Engineer: The target is a bacterial VRR-NUC domain-containing protein, or possibly one domain of it: MREREIEQKLVSEVKRRGGICPKWVSPGFDGMPDRLVFLPGRHFGMVEVKAPGEKPRALQASRHRLLKKLGFPTYILDGVEQIGGILDEIQST

The starting binder is a nanobody: QLQLVESGGGLVQAGGSMRLSCAASRNIGNTYAGWHRQAPGKQRELVAKIVGDRTDYADSVKGRFTISRDNTKNTVYLQMNSLKVEDTAVYYCAAIDRAWSKYYWGQGTQVTVSS

Predicted structure:
């Protein structure tokens, strides 16, 4: 399954749960996760969508570590079966 | 990276009980964990999940299966009661490791329910 198909399913499931999943860019601060997840109840997380088996680039991994140090949840999503669990995690924070 | 090792599978008679264990190589605390299964010729399906103190189950196993965890042992359990032949499958543990921001799978343990 291609990255775009996984991403489309993420957006659909976020919407089904009453949230929004915008794509964003960060000019001048490369490597940030490209999907924001907003769910009812002030739940927020950031998701990096990858094709199956793809790893984040070194800069992306560095950004994930920085965001976690600041207390922001981040996730790597590379399979549709993972979407439910990732959103459950976000909703538990 | 997180390693998950399932154990406790095997052969059991219908109506019997079995407890699966999923040992994590690291403390995963109150993060998402789940049990999935894949029967021959079928897609892998979620059976049970736990995040924090919340649990949820597939309709086909409600009332028969219980997911739990013991964080002192970094282990997630699936207690399976009133087993049916239809429960025959490879059972996989899955968990999210917040340190690596990633969803991990175990290698699976075979459960075979004989009539």
């Amino acid at each position: 399954m291609r990255e775009r198909e996984i991403e489309q399913k993420l957006v659909s499931e976020v919407k089904r749960r009453g949230g929004i999943c915008p794509k964003w860019v960060s000019p001048g601060f490369d490597g940030m996760p490209d999907r924001l997840v907003f769910l009812p109840g002030r739940h927020f997380g950031m998701v990096e969508v990858k094709a199956p088996g793809e790893k984040p680039r070194a800069l992306q991994a560095s950004r994930h570590r920085l965001l976690k140090k600041l207390g922001f949840p981040t996730y790597i999503l590379d399979g549709v079966e993972q979407i439910g669990g990732i959103l459950d995690e976000i909703q538990s924070t | 990276q997180l390693q998950l090792v399932e154990s406790g599978g095997g052969l059991v008679q219908a109506g019997g009980s079995m407890r699966l264990s999923c040992a994590a190589s690291r403390n995963i605390g109150n993060t998402y964990a789940g049990w999935h299964r894949q029967a021959p010729g079928k897609q892998r399906e979620l059976v049970a999940k736990i995040v924090g103190d919340r649990t949820d189950y597939a309709d086909s196993v409600k009332g028969r299966f219980t997911i739990s965890r013991d964080n002192t042992k970094n282990t997630v359990y699936l207690q399976m009661n009133s087993l049916k032949v239809e429960d025959t499958a490879v059972y996989y543990c899955a968990a999210i490791d917040r340190a690596w921001s990633k969803y991990y799978w175990g290698q699976g343990t075979q459960v075979t329910v004989s009539s």

Where do they meet?

Analyst: The site combines a target strand, Thr74 to Ile76, with helical residues including Lys68, Gly85, Ile86, Asp88 and Glu89. Numbering runs sequentially along each chain, without an antibody scheme. The binder reaches this surface with all three CDR loops. Every structure and change in binding here is a prediction, not a measurement.

Engineer: Will Y32S let the binder engage the target more strongly?

Analyst: No, less strongly, by prediction. In CDR1, Tyr32 rests against target Gly85 and Glu89, and its backbone hydrogen-bonds to Glu89. The serine variant has no reliable pose, but serine is probably too small to cover the surface that glycine leaves open.

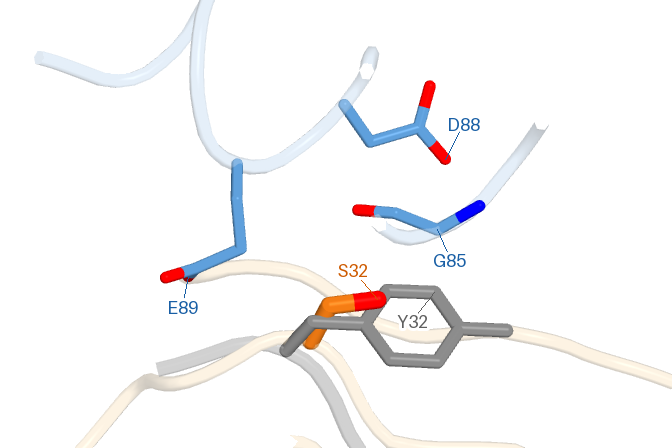
Y32S near target Gly85, Asp88 and Glu89, with the old side chain gray, the new one orange and target residues blue. Dashes in these pictures mark polar contacts in a single prediction; the description keeps to bonds found in a majority of the models.

Engineer: Is the I96L/A99T variant going to bind worse?

Analyst: Yes, it is predicted to bind worse. In CDR3, Ile96 nestles against target Tyr75, Gly85, Ile86 and Glu89, while Ala99 only grazes target Lys68. The variant cannot be placed with confidence, and this round does not separate the two mutations.

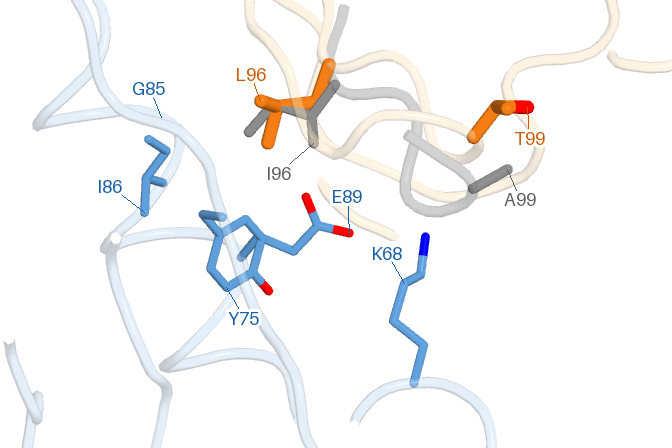
I96L/A99T with target Lys68, Tyr75, Gly85, Ile86 and Glu89.

Engineer: Would I96F be considered an affinity-maturing change?

Analyst: No, it erodes predicted affinity. No dependable pose emerges, so I can only infer that a ring fits poorly where isoleucine sits between the target's strand and helix.

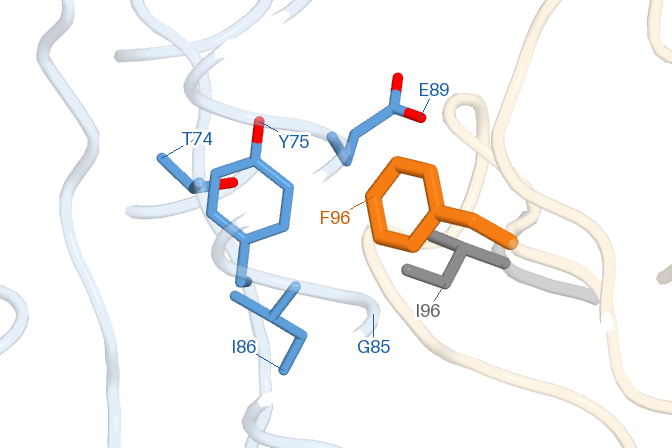
I96F with target Thr74, Tyr75, Gly85, Ile86 and Glu89.

Engineer: Will I96V give a stronger hold?

Analyst: No, the modelled hold is weaker. Valine keeps isoleucine's branching but is a carbon shorter, so it may underfill that space. Its own contacts are uncertain.

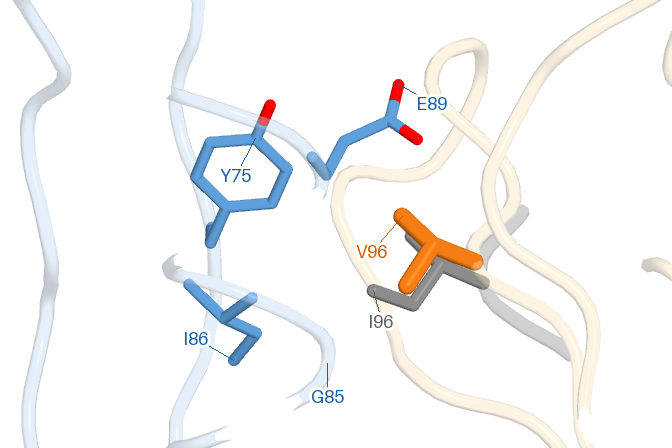
I96V with target Tyr75, Gly85, Ile86 and Glu89.

Engineer: Is Y32N/V51R going to bind worse?

Analyst: Yes, far worse in the prediction. It removes the Tyr32 ring and puts a long, charged side chain in place of CDR2's Val51, which just brushes target Asp88, Glu89 and Ser92. There is no trustworthy pose, and either mutation could contribute.

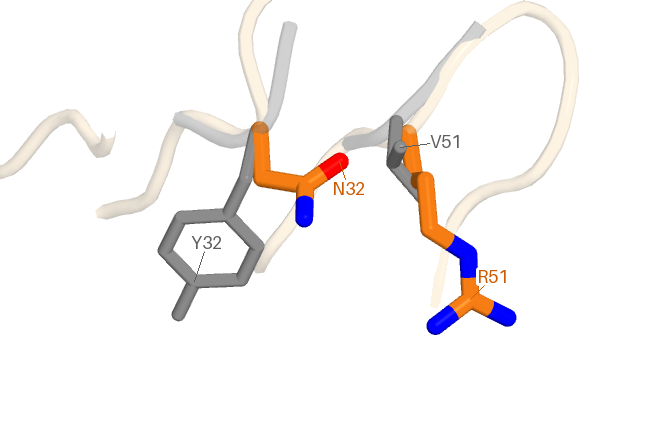
Y32N/V51R, with the old binder laid onto the new pose and no target residue near enough to draw.

Engineer: Would S101G mature affinity?

Analyst: Yes, it raises predicted affinity and becomes the baseline. Ser101 in CDR3 hydrogen-bonds to target Lys68 and Thr74 and leans on Tyr75. Glycine keeps only the existing backbone-to-backbone hydrogen bond with target Ile76. Lost contacts do not explain a gain, though glycine's flexibility may ease that pairing with the strand.

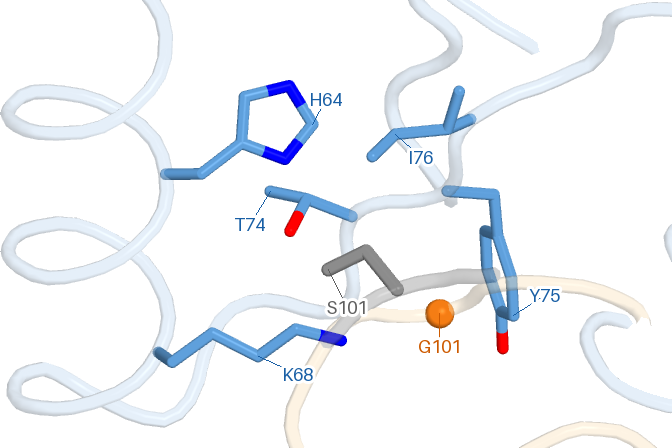
S101G with target His64, Lys68, Thr74, Tyr75 and Ile76.

Engineer: Will adding W100E let the binder engage more strongly?

Analyst: Yes, far more strongly as modelled, so it joins the baseline. Binder Trp100 lies against target Ala61, whereas glutamate only skims target Lys68 and Ile76. Binder Arg98 also loses a backbone hydrogen bond to Lys68. A negative charge may suit that lysine's surroundings better than a bulky ring, but the contacts alone do not account for the gain.

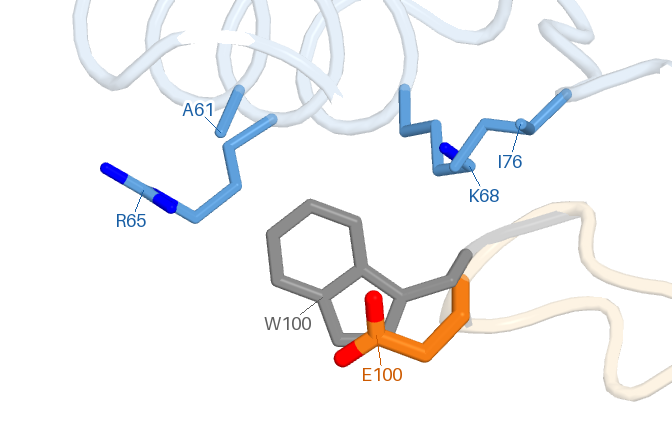
W100E with target Ala61, Arg65, Lys68 and Ile76.

Engineer: Is the T31F variant going to bind worse?

Analyst: Yes, computed binding is far worse. At this CDR1 position, both threonine and phenylalanine scarcely reach target Glu89. The contacts offer no explanation, though the ring might crowd the loop beside binder Tyr32.

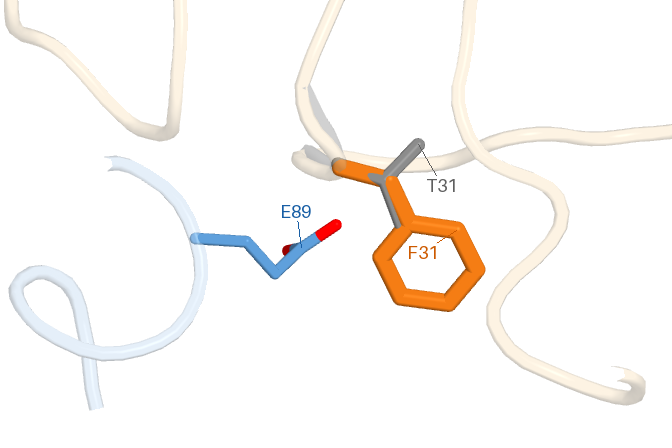
T31F with target Glu89.

Engineer: Would I96F mature affinity on the current baseline?

Analyst: No, predicted affinity falls sharply. Phenylalanine still meets target Tyr75 and Glu89 but loses Gly85 and Ile86. Binder Val51 gains packing against target Ser92, which apparently cannot make up for the poorer fit to the helix.

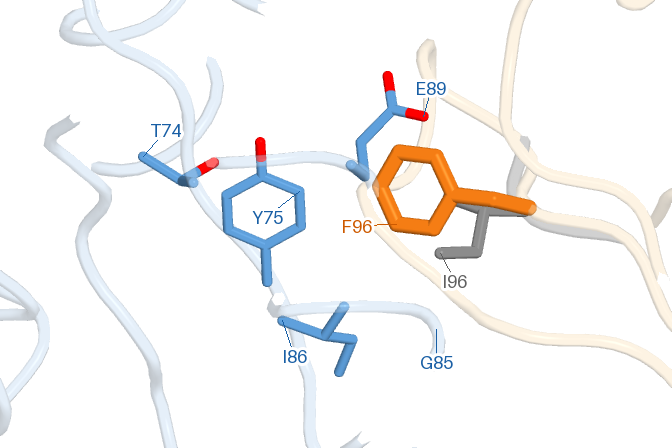
I96F with target Thr74, Tyr75, Gly85, Ile86 and Glu89.

Engineer: Will T31A/D56N strengthen engagement?

Analyst: Yes, it is predicted to, and both mutations enter the baseline. Ala31, like threonine, hardly touches target Glu89, and CDR2 position 56 has no stable target contact before or after. Binder Arg98 now packs against Glu89, its salt-bridge partner. A smaller residue 31 may help the loops settle, or losing a negative charge may suit this acidic helix, but neither mutation can take the credit alone.

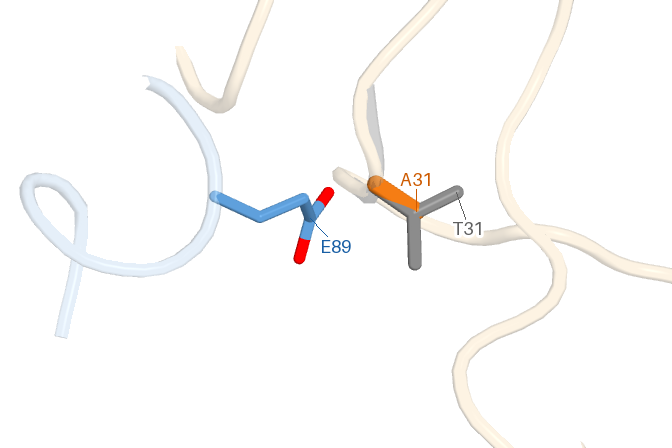
T31A with target Glu89.

Engineer: Is R98S/G101I going to bind worse?

Analyst: Yes, it is expected to bind far worse. Serine cannot replace Arg98's salt bridge and packing with target Glu89, and isoleucine may hinder the backbone pairing of Gly101 with target Ile76. The pose is unresolved, and either could be responsible.

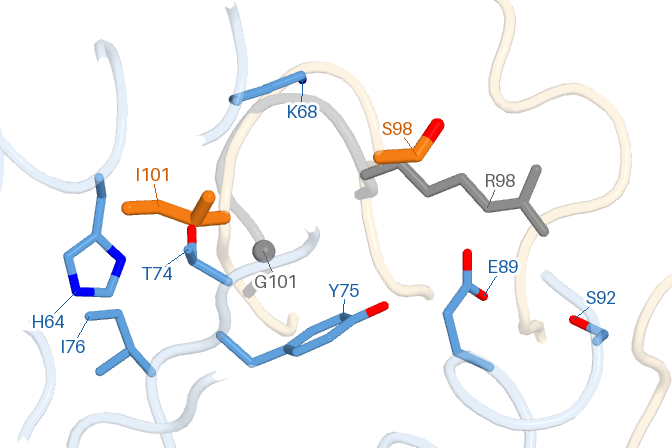
R98S/G101I with target residues including Lys68, Tyr75, Ile76 and Glu89.

Engineer: Would I96L alone count as affinity-maturing?

Analyst: No, it greatly erodes modelled affinity. Leucine keeps target Tyr75 and Glu89 but gives up Gly85 and Ile86, and binder Tyr32 stops packing against Glu89. Leucine and isoleucine are the same size, so the position of the branch seems to matter.

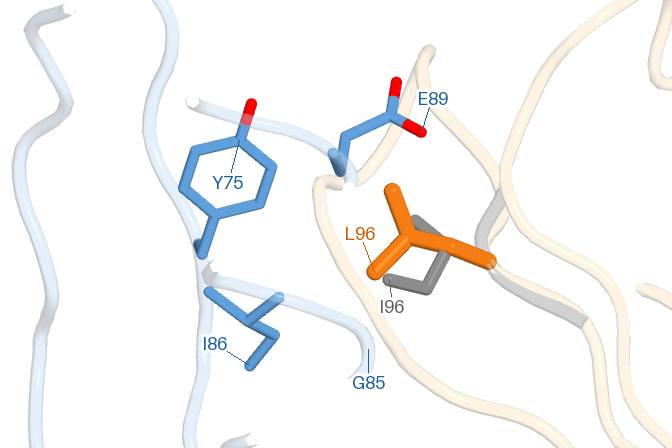
I96L with target Tyr75, Gly85, Ile86 and Glu89.

Engineer: Will A31N let the binder engage more strongly?

Analyst: No, less strongly in the prediction. Asparagine makes the same glancing contact with target Glu89 as alanine, but binder Arg98 loses its packing there. The larger residue may disturb its surroundings while adding nothing itself.

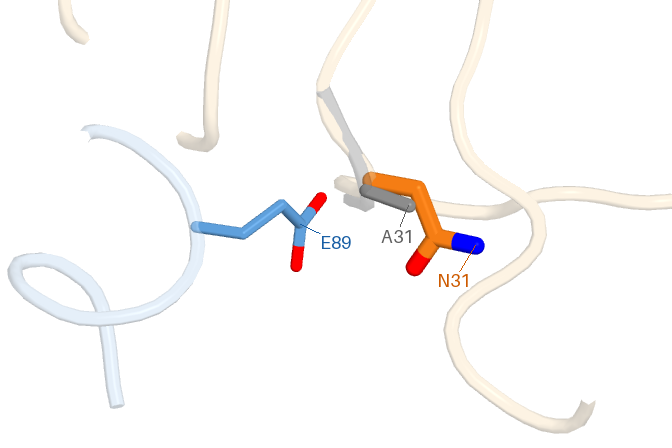
A31N with target Glu89.

Engineer: Is V51R by itself going to bind worse?

Analyst: Yes, far worse as computed. Where valine makes only light contact, arginine presses against target Asp88 and Ser92 and hydrogen-bonds to the Asp88 backbone. Those added contacts do not explain the loss. Binder Lys49 already forms a salt bridge with Asp88, so another large cation may crowd or repel it.

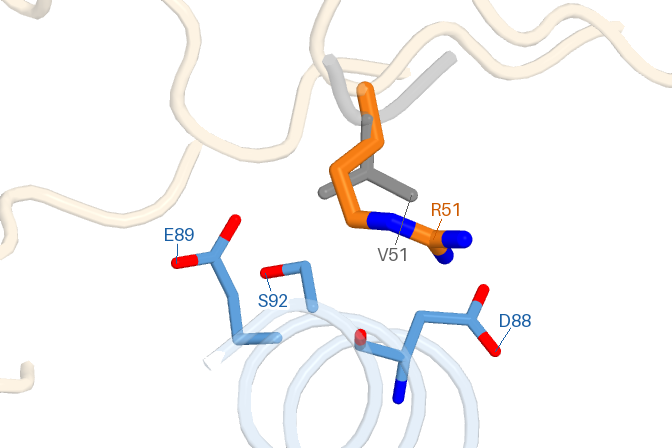
V51R with target Asp88, Glu89 and Ser92.

Engineer: Would I96D be an affinity-maturing change?

Analyst: No, predicted affinity drops steeply, with no reliable pose. Aspartate would replace isoleucine's nonpolar packing with a negative charge beside target Glu89, which is probably costly to bury.

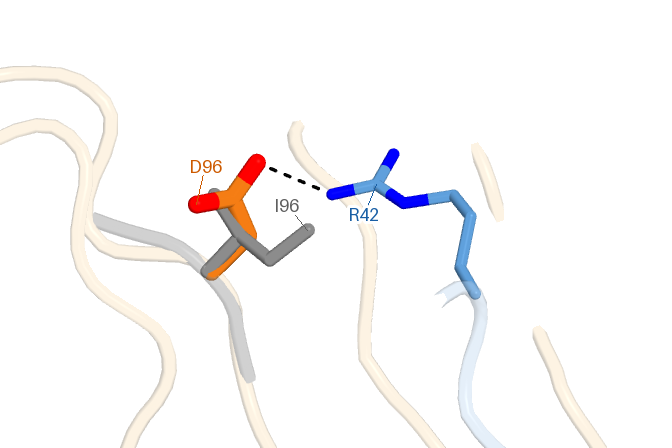
I96D, with the old binder laid onto the new pose and target Arg42 drawn.

Engineer: Will A31L give stronger engagement?

Analyst: No, modelled engagement is far weaker. Leucine packs against target Glu89, which alanine only brushes. However, binder Tyr32 loses its backbone hydrogen bond to Glu89, and binder Ile96 and Arg98 lose their packing against target Gly85 and Glu89, respectively. Bulk here appears to displace more valuable contacts.

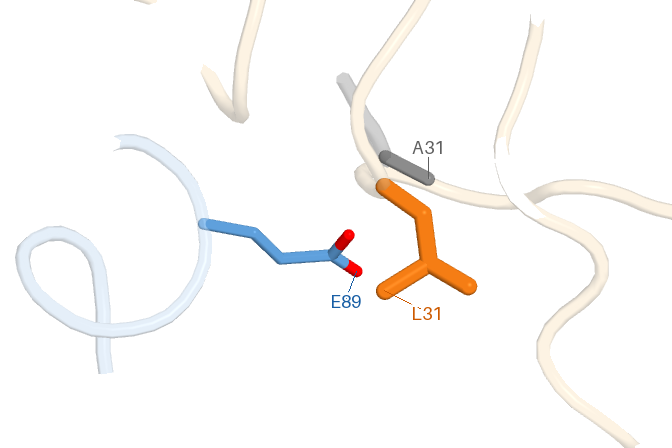
A31L with target Glu89.

Engineer: Which design comes out best overall?

Analyst: The baseline carrying T31A/D56N/W100E/S101G, which is predicted to bind far better than the start. Its interface is confidently modelled and includes a hydrogen bond from the binder's Glu100 backbone to target Lys68. Its sequence is: QLQLVESGGGLVQAGGSMRLSCAASRNIGNAYAGWHRQAPGKQRELVAKIVGDRTNYADSVKGRFTISRDNTKNTVYLQMNSLKVEDTAVYYCAAIDRAEGKYYWGQGTQVTVSS

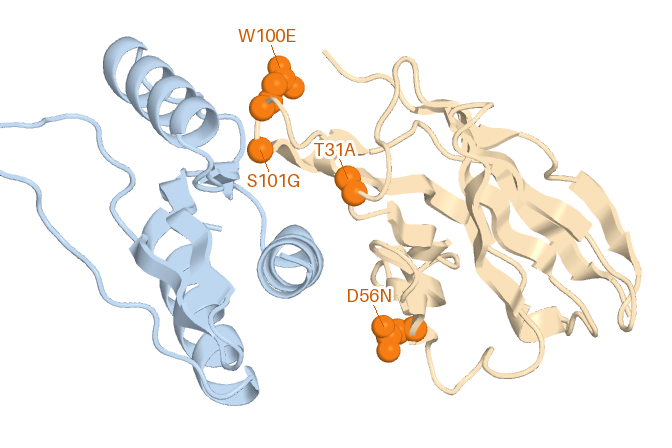
The whole final complex, with the target pale blue, the binder pale orange and side chains that differ from the start as orange spheres.

Engineer: What does this target want from a binder?

Analyst: The predictions favor isoleucine at binder position 96, spanning target Tyr75, Gly85, Ile86 and Glu89, with the ring of binder Tyr32 over Gly85 and Glu89. Around that core, the binder's positive Lys49 and Arg98 pair with target Asp88 and Glu89, and its aromatic Tyr103 and Trp105 rest on target Gln82 and Glu81, though no round isolates those residues.

They also favor glycine at 101 for backbone pairing with the target strand, glutamate over tryptophan at 100 near target Lys68, and a small residue at 31. They argue against leucine, valine, phenylalanine or aspartate at 96, a small polar residue at 32, bulk at 31 and arginine at 51, even when the larger side chain makes new contacts.